# Reading a nanobody interface with a phage tail assembly protein

The starting design is a 123-residue nanobody that sets all three CDR loops against a mostly helical surface of its target, a phage tail assembly protein from Pseudomonadota. The structures and binding outcomes here are computed, and none has been measured.

Target: MTKPIKQIASVTLEAPVIRGEQTIEVVELRRPQAGELRGLSLSDLLNMEVTAVIKLLPRISTPALLEQEVAALEPQDLVSIAAEIAGFLLPKSALEAGFQTA

Starting design: QVQLVESGGGLVQAGGSLRLSCTASGRTYEIQITAWFRQAPGKERDRVSAITWRLDRIWYHDSVKGRFTISRDNAKNTVYLQMNSLKPEDTAVYYCAAALGFLVTSESDFDYWGQGTQVTVSS

Structure prediction before any mutation:
């Protein structure tokens, strides 16, 4: 039996995003569709290139973050988000035999 | 920068067990993947196992599946390799290595390396 493809990931921010009276503590990330990747390099995303992450995140985040909010994230939060994005993009075929739930 | 220190190597009889540790220091939040490599005398360095720090992805070379288990303790910045049912062919210097991105296919994609720890398995 094949596991369903992961569609959503959640990241709890070390430093919440403050938007007026609103406090965003958890960011939900959706698996990007091809259209949402337009203009972005998959290689850059998998290599943790910051500019690519800043551009992608507003397209796939809930609540939808502004680019300026993404650019102001603590580095550890940005890395956590970028790693979840990489999890959506990494091919399963060559590595699936070795992957296990930790 | 990032520094890696291996420990736990030694001499063990065939069928025995050892646990290797790889402790990271410095800017450890930059590490995405830690992997174990090994190099037997006169041979090229081979990938043994890999683990992601923030995803639930683990990889094992076929030659060690079912015998070796990789794990991590994020609070201690440490990756472990539990090696069971050891065989003389497992004799090698074991290195841990860290990659800052996810595009890894060979040792050249790993940016930081430990000094290595010797594992010797006698018959």
């Amino acid at each position: 039996m094949t596991k369903p493809i992961k569609q959503i990931a959640s990241v709890t921010l070390e430093a919440p995003v403050i938007r007026g009276e609103q406090t965003i503590e958890v960011v939900e990330l959706r698996r990007p569709q091809a259209g949402e990747l337009r203009g972005l390099s998959l290689s850059d995303l998998l290599n943790m290139e910051v500019t690519a992450v800043i551009k992608l995140l507003p397209r796939i985040s809930t609540p939808a973050l502004l680019e300026q909010e993404v650019a102001a994230l603590e580095p550890q939060d940005l890395v956590s988000i970028a790693a979840e994005i990489a999890g959506f993009l990494l091919p399963k075929s060559a590595l699936e035999a070795g992957f296990q739930t930790a | 920068q990032v520094q890696l220190v291996e420990s736990g190597g030694g001499l063990v009889q065939a069928g025995g067990s050892l646990r290797l540790s790889c402790t990271a220091s410095g800017r450890t939040y930059e590490i995405q993947i830690t992997a174990w490599f090994r190099q037997a005398p006169g041979k090229e360095r081979d990938r043994v196992s890999a683990i992601t720090w923030r995803l639930d992805r683990i990889w094992y070379h076929d030659s060690v599946k079912g015998r070796f288990t990789i794990s991590r303790d994020n609070a201690k910045n440490t990756v472990y390799l539990q090696m069971n049912s050891l065989k003389p062919e497992d004799t090698a210097v074991y290195y841990c290595a860290a990659a800052l991105g996810f595009l890894v296919t060979s040792e050249s994609d790993f940016d930081y390396w430990g000094q290595g720890t010797q594992v010797t398995v006698s018959s």

Numbering runs sequentially along each chain, without an antibody scheme. In CDR1, Y29 rests on target P75 and Q76, and Q32 on target M48. In CDR2, R54, L55 and W59 meet target A83, G87 and L95, respectively. In CDR3, F102 forms a backbone-to-backbone hydrogen bond with target L46 and nestles among target M48, A83, A86 and L90, while L103 lies against target S43, L46 and N47.

Residues belong to the binder unless marked as the target's. Each variant is made from, and compared with, the incumbent: the best design so far.

## Side chains across the three loops

Assuming the Y29G variant were built, would it beat the incumbent at binding? Probably not; it is predicted to fall short. Glycine removes the ring that covers target P75 and Q76, and no reliable pose emerges. Aromatic rings stack well on proline, so that packing plausibly matters.

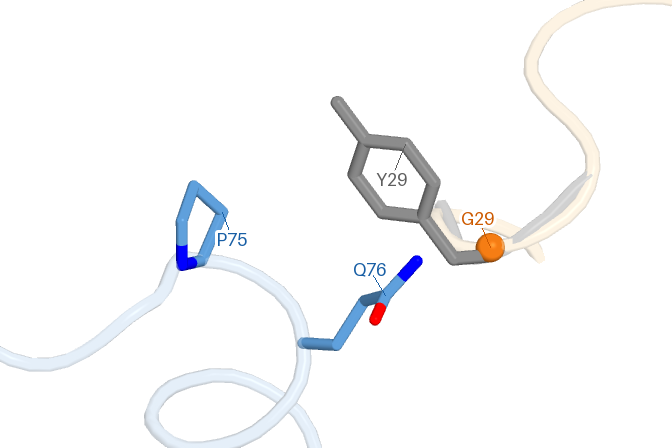
Y29G laid onto the earlier pose beside target P75 and Q76, with the old side chain gray, the new residue orange and the target blue. Here and below, any dashes link polar atoms that lie close in one sampled model; the discussion ignores those that don't recur across predictions.

Does L55T+W59S+G101V weaken or strengthen the grip? It weakens the predicted grip. Small polar side chains replace those touching target G87 and L95, while valine adds bulk where G101 skims target L46, N47 and M48. The placement becomes uncertain, and no single edit can be blamed.

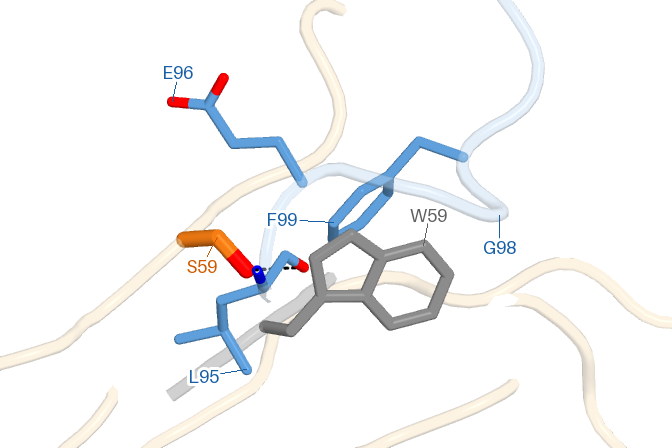
W59S beside target L95, E96, G98 and F99.

Is I58N+G101F+L103F likely to make the binder stickier? No, it is predicted to be less sticky. I58 has no steady contact to lose, but the other edits put rings beside the target's S43 to M48 stretch. Crowding is possible, though there is no dependable pose to show it.

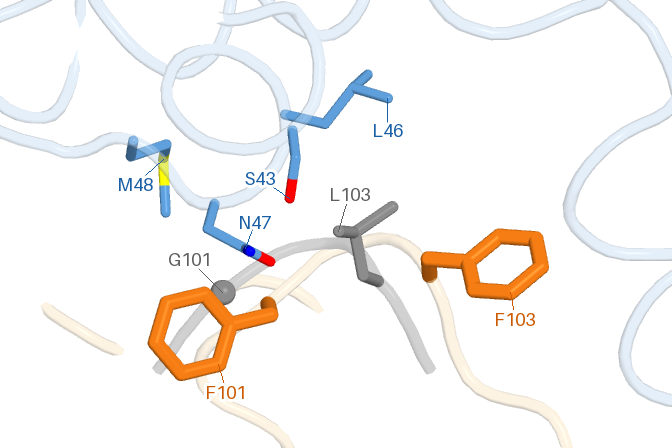
L103F and G101F beside target S43, L46, N47 and M48.

Hypothetically, would I58H+G101W+L103S make binding worse or better? Worse, by prediction, with the pose again unresolved. Serine offers target L46 less hydrophobic surface than leucine, and tryptophan needs far more room than glycine. Any of the edits could contribute.

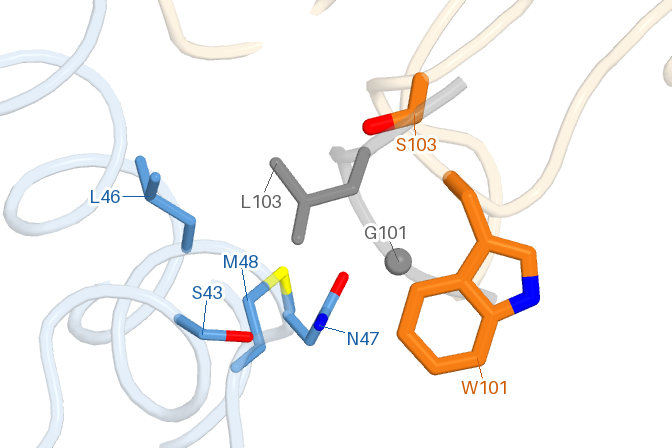
L103S and G101W beside target S43, L46, N47 and M48.

Is L100V a neutral change for binding? Yes, it is computed to be about neutral. Leucine and valine both only graze target M48, which may explain the tolerance. Elsewhere A35 gains contact with target F99, but the incumbent stays.

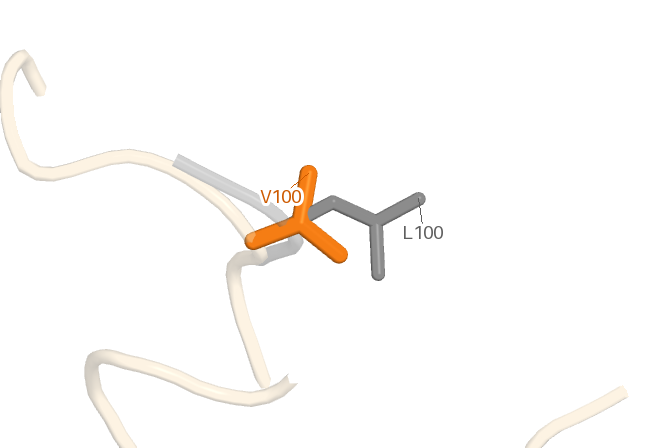
L100V, with no target residue close enough to be drawn.

## CDR2 along the target's G87 to L95 stretch

Up, down or flat: how does L55I affect binding? Flat, in the prediction, so it is not kept. Isoleucine covers target G87 as leucine does, a similar hydrophobic group over a residue with no side chain. A35 again picks up target F99.

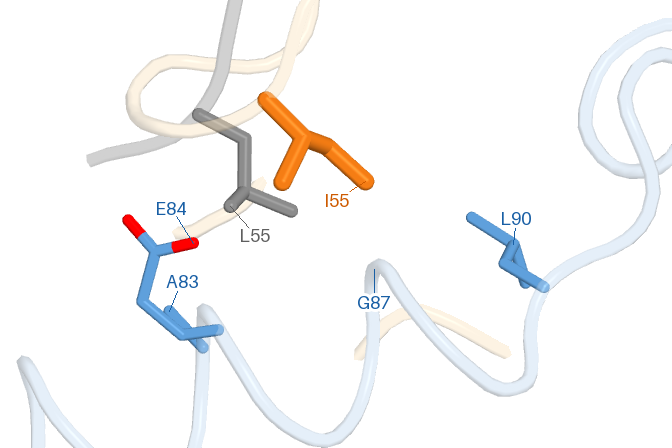
L55I beside target A83, E84, G87 and L90.

If the L55Y variant were built, would it outbind the incumbent? Probably not; it is expected to do worse. Leucine's contact with target G87 gives way to an uncertain pose. Perhaps tyrosine's hydroxyl lacks a partner here, but the contacts cannot settle that.

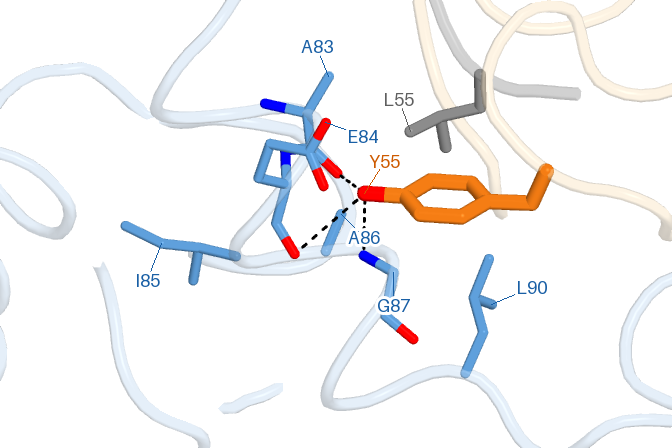
L55Y beside target A83, A86, G87 and L90.

Does R57Y loosen or tighten the grip? Neither; the modelled grip is essentially unchanged. Arginine just brushes target G87 and L90, whereas tyrosine lies against target L95, E96 and F99. I33 also gains target F99, but F102 loses target M48. These shifts may offset each other, and the edit is dropped.

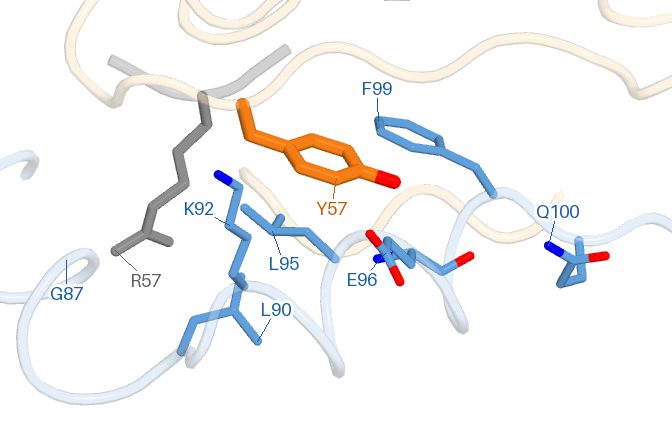
R57Y beside target L90, L95, E96 and F99.

Is L55F+R57I+L103N likely to make the binder stickier? No, predicted binding is about the same. F55 still covers target G87, and I57 reaches target L90 and L95. N103 gives up leucine's contact with target L46, keeps target N47, and hydrogen-bonds to target S43, including its backbone. Individual gains and losses could be hidden here, and the starting design remains the incumbent.

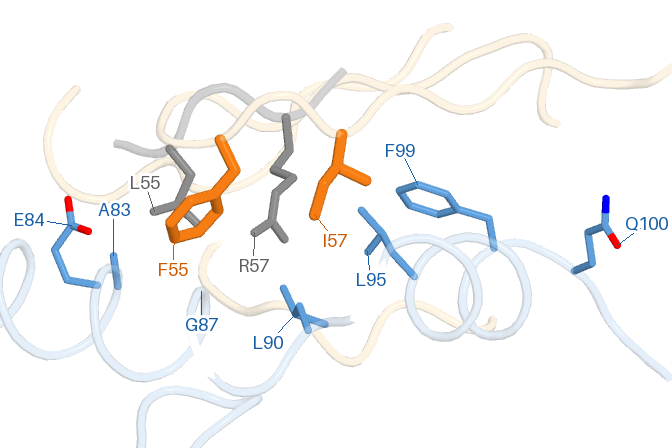
R57I and L55F beside target G87, L90, L95 and F99.

## CDR3 at the hydrophobic patch

Would F102W make binding worse or better? Worse, according to the prediction. Phenylalanine fits among target M48, A83, A86 and L90, but the tryptophan variant cannot be placed reliably. Its double ring may be too broad to preserve the backbone bond to target L46.

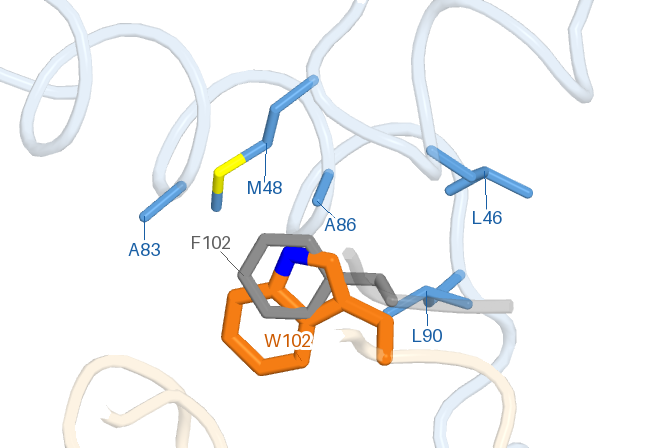
F102W beside target L46, M48, A83, A86 and L90.

Is F102Y neutral as far as binding goes? No, it is predicted to be beneficial, and this variant becomes the incumbent. Tyrosine keeps the backbone bond to target L46 and the packing against target M48, A86 and L90, though not A83. A35 gains target F99. A single ring seems to suit this site, but the contacts do not explain why the hydroxyl helps.

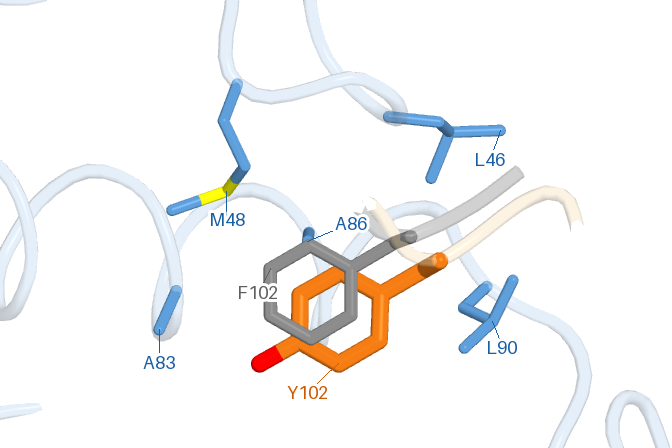
F102Y beside target L46, M48, A83, A86 and L90.

## CDR2 and the neighboring loops

Up, down or flat: what does L55I do to binding with Y102 in place? Predicted binding goes down. Leucine rests on target G87, while the isoleucine variant has no trustworthy pose. The same edit is neutral in the starting design, so its effect appears to depend on the surrounding sequence.

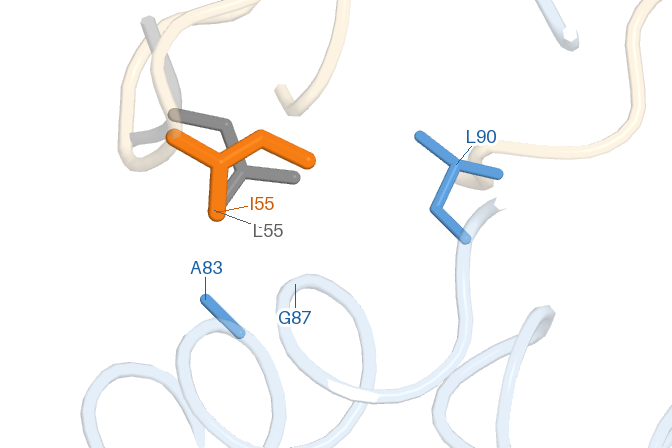
L55I beside target A83, G87 and L90.

Assuming R57T were made, would it beat the incumbent? Most likely, yes: predicted binding improves, and the edit is carried forward. In the Y102 design, arginine hydrogen-bonds to the backbone of target L90 and K92 and leans on target K92 and L95. Threonine keeps only the packing. Meanwhile, I33 gains target F99 as A35 loses it, and framework R47 shifts its hydrogen bond and packing from target F99 to Q100. The small polar side chain may let this region settle better despite the lost bonds.

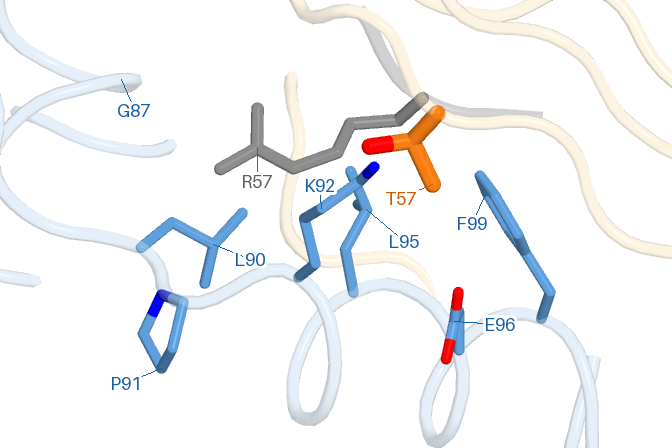
R57T beside target L90, K92, L95 and F99.

Does Q32N+L55I+F110M weaken or strengthen the grip? It greatly weakens the predicted grip, leaving no clear pose. The edits shorten the side chain on target M48, reshape the one on target G87, and remove a ring that grazes target A102. Conservative-looking changes can be costly together, though their shares are unknown.

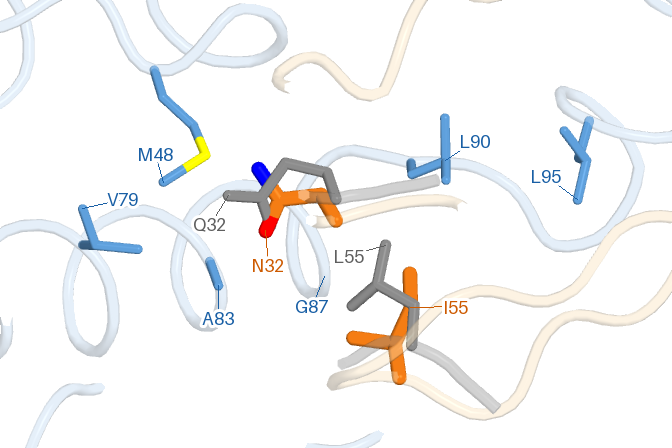
L55I and Q32N beside target M48, A83, G87 and L90.

## Around the target's C-terminal end

Is G101V+V104E+S106K likely to make the binder stickier? No, it is predicted to be far less sticky, and its position is unresolved. G101 lightly touches target L46 to M48, V104 target G98 and F99, and S106 target T101 and A102. Added bulk or a charge beside the target's F99 ring could be responsible, but neither is isolated.

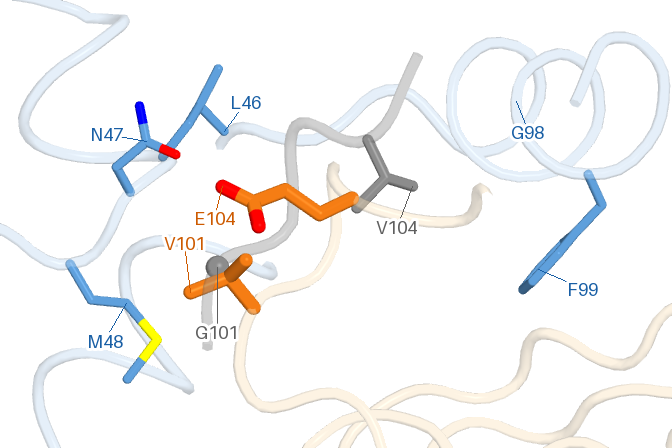
G101V and V104E beside target L46, N47, M48, G98 and F99.

Hypothetically, would A35M make this binder worse or better? Better in predicted binding, so M35 joins Y102 and T57 in the incumbent. Alanine has no steady target contact at this stage, whereas methionine reaches target F99 and A102. Its long, flexible, nonpolar side chain probably fills space that alanine leaves open.

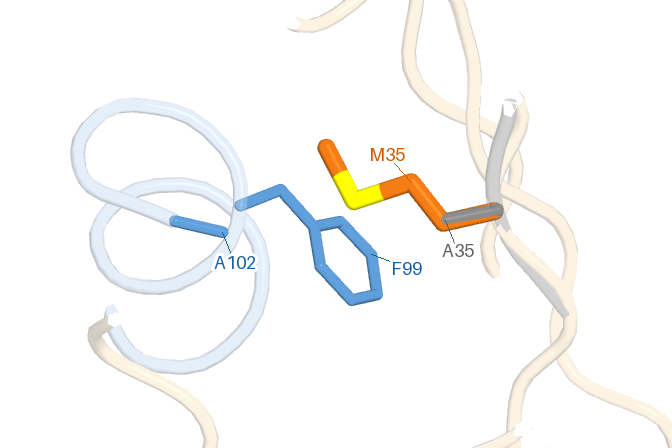
A35M beside target F99 and A102.

Is T105S a neutral change for binding? Yes, it is modelled as neutral, and the incumbent stands. Both residues make a backbone hydrogen bond to target T101, which suggests that threonine's extra methyl contributes little.

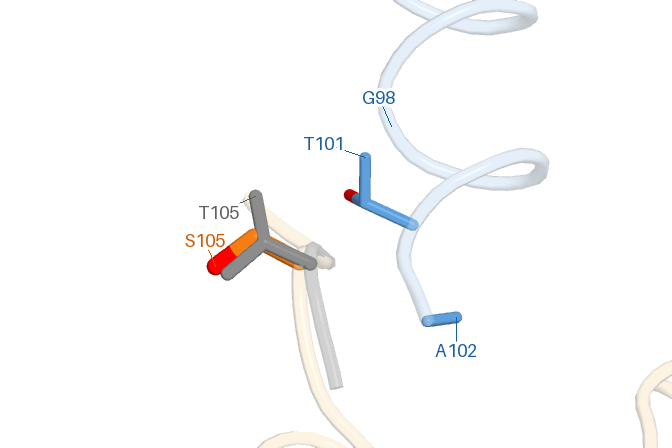
T105S beside target G98, T101 and A102.

## CDR2 and CDR3 together

Up, down or flat: how does L55W+L100V+T105S affect binding? Up, by prediction, and all three edits are kept. Where leucine meets only target G87, tryptophan spreads across target A86, G87, L90 and L95. V100 brushes target N47 as well as M48, and S105 retains the bond to target T101. Elsewhere, Y29 gains target V79, R54 hydrogen-bonds to target S80, Y102 trades target L90 for A83, and W59 loses target E96. A broad ring on a nonpolar surface is a plausible explanation, since the other edits are neutral singly, but L55W is never tested alone and the gain belongs to the combination.

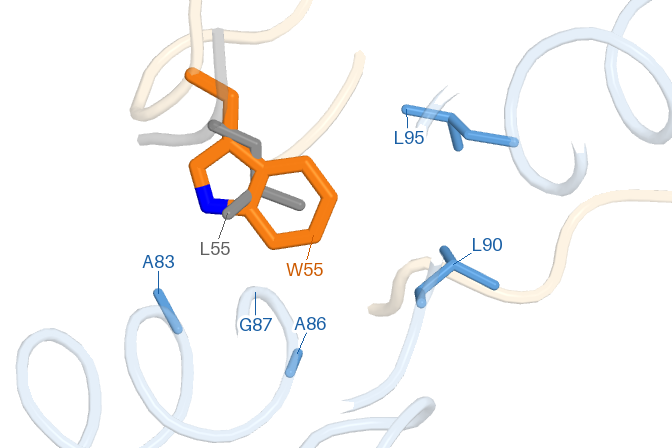
L55W beside target A83, A86, G87, L90 and L95.

## The whole interface

The best design is A35M+L55W+R57T+L100V+F102Y+T105S. Its interface is confidently modelled, and it is predicted to bind far better than the start.

Final design: QVQLVESGGGLVQAGGSLRLSCTASGRTYEIQITMWFRQAPGKERDRVSAITWRWDTIWYHDSVKGRFTISRDNAKNTVYLQMNSLKPEDTAVYYCAAAVGYLVSSESDFDYWGQGTQVTVSS

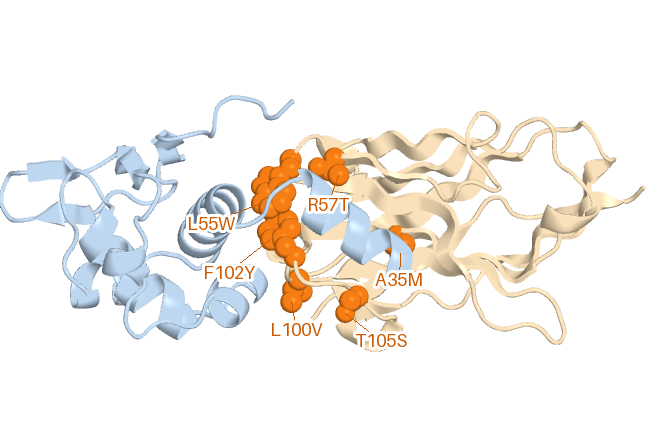
The final complex, with the target pale blue, the binder pale orange and the side chains that differ from the start as orange spheres.

The predictions favor a binder that covers this target's nonpolar surfaces with closely fitted side chains. That means tyrosine at 102 against target M48, A83 and A86, with its backbone bonded to target L46; methionine at 35 against target F99; and compact threonine at 57 beside target K92 and L95. Tryptophan at 55 is favored over target G87, at least alongside V100 and S105. Around these, Y29 covers target P75, L103 meets target L46, and I33, A50, W59 and V104 surround target F99, while R47, R54 and S105 supply hydrogen bonds.

The predictions disfavor glycine at 29, tryptophan at 102, tyrosine at 55, and isoleucine at 55 once Y102 is present. Replacing G101 or placing charges at 104 and 106 also looks risky, though that evidence comes only from combined edits.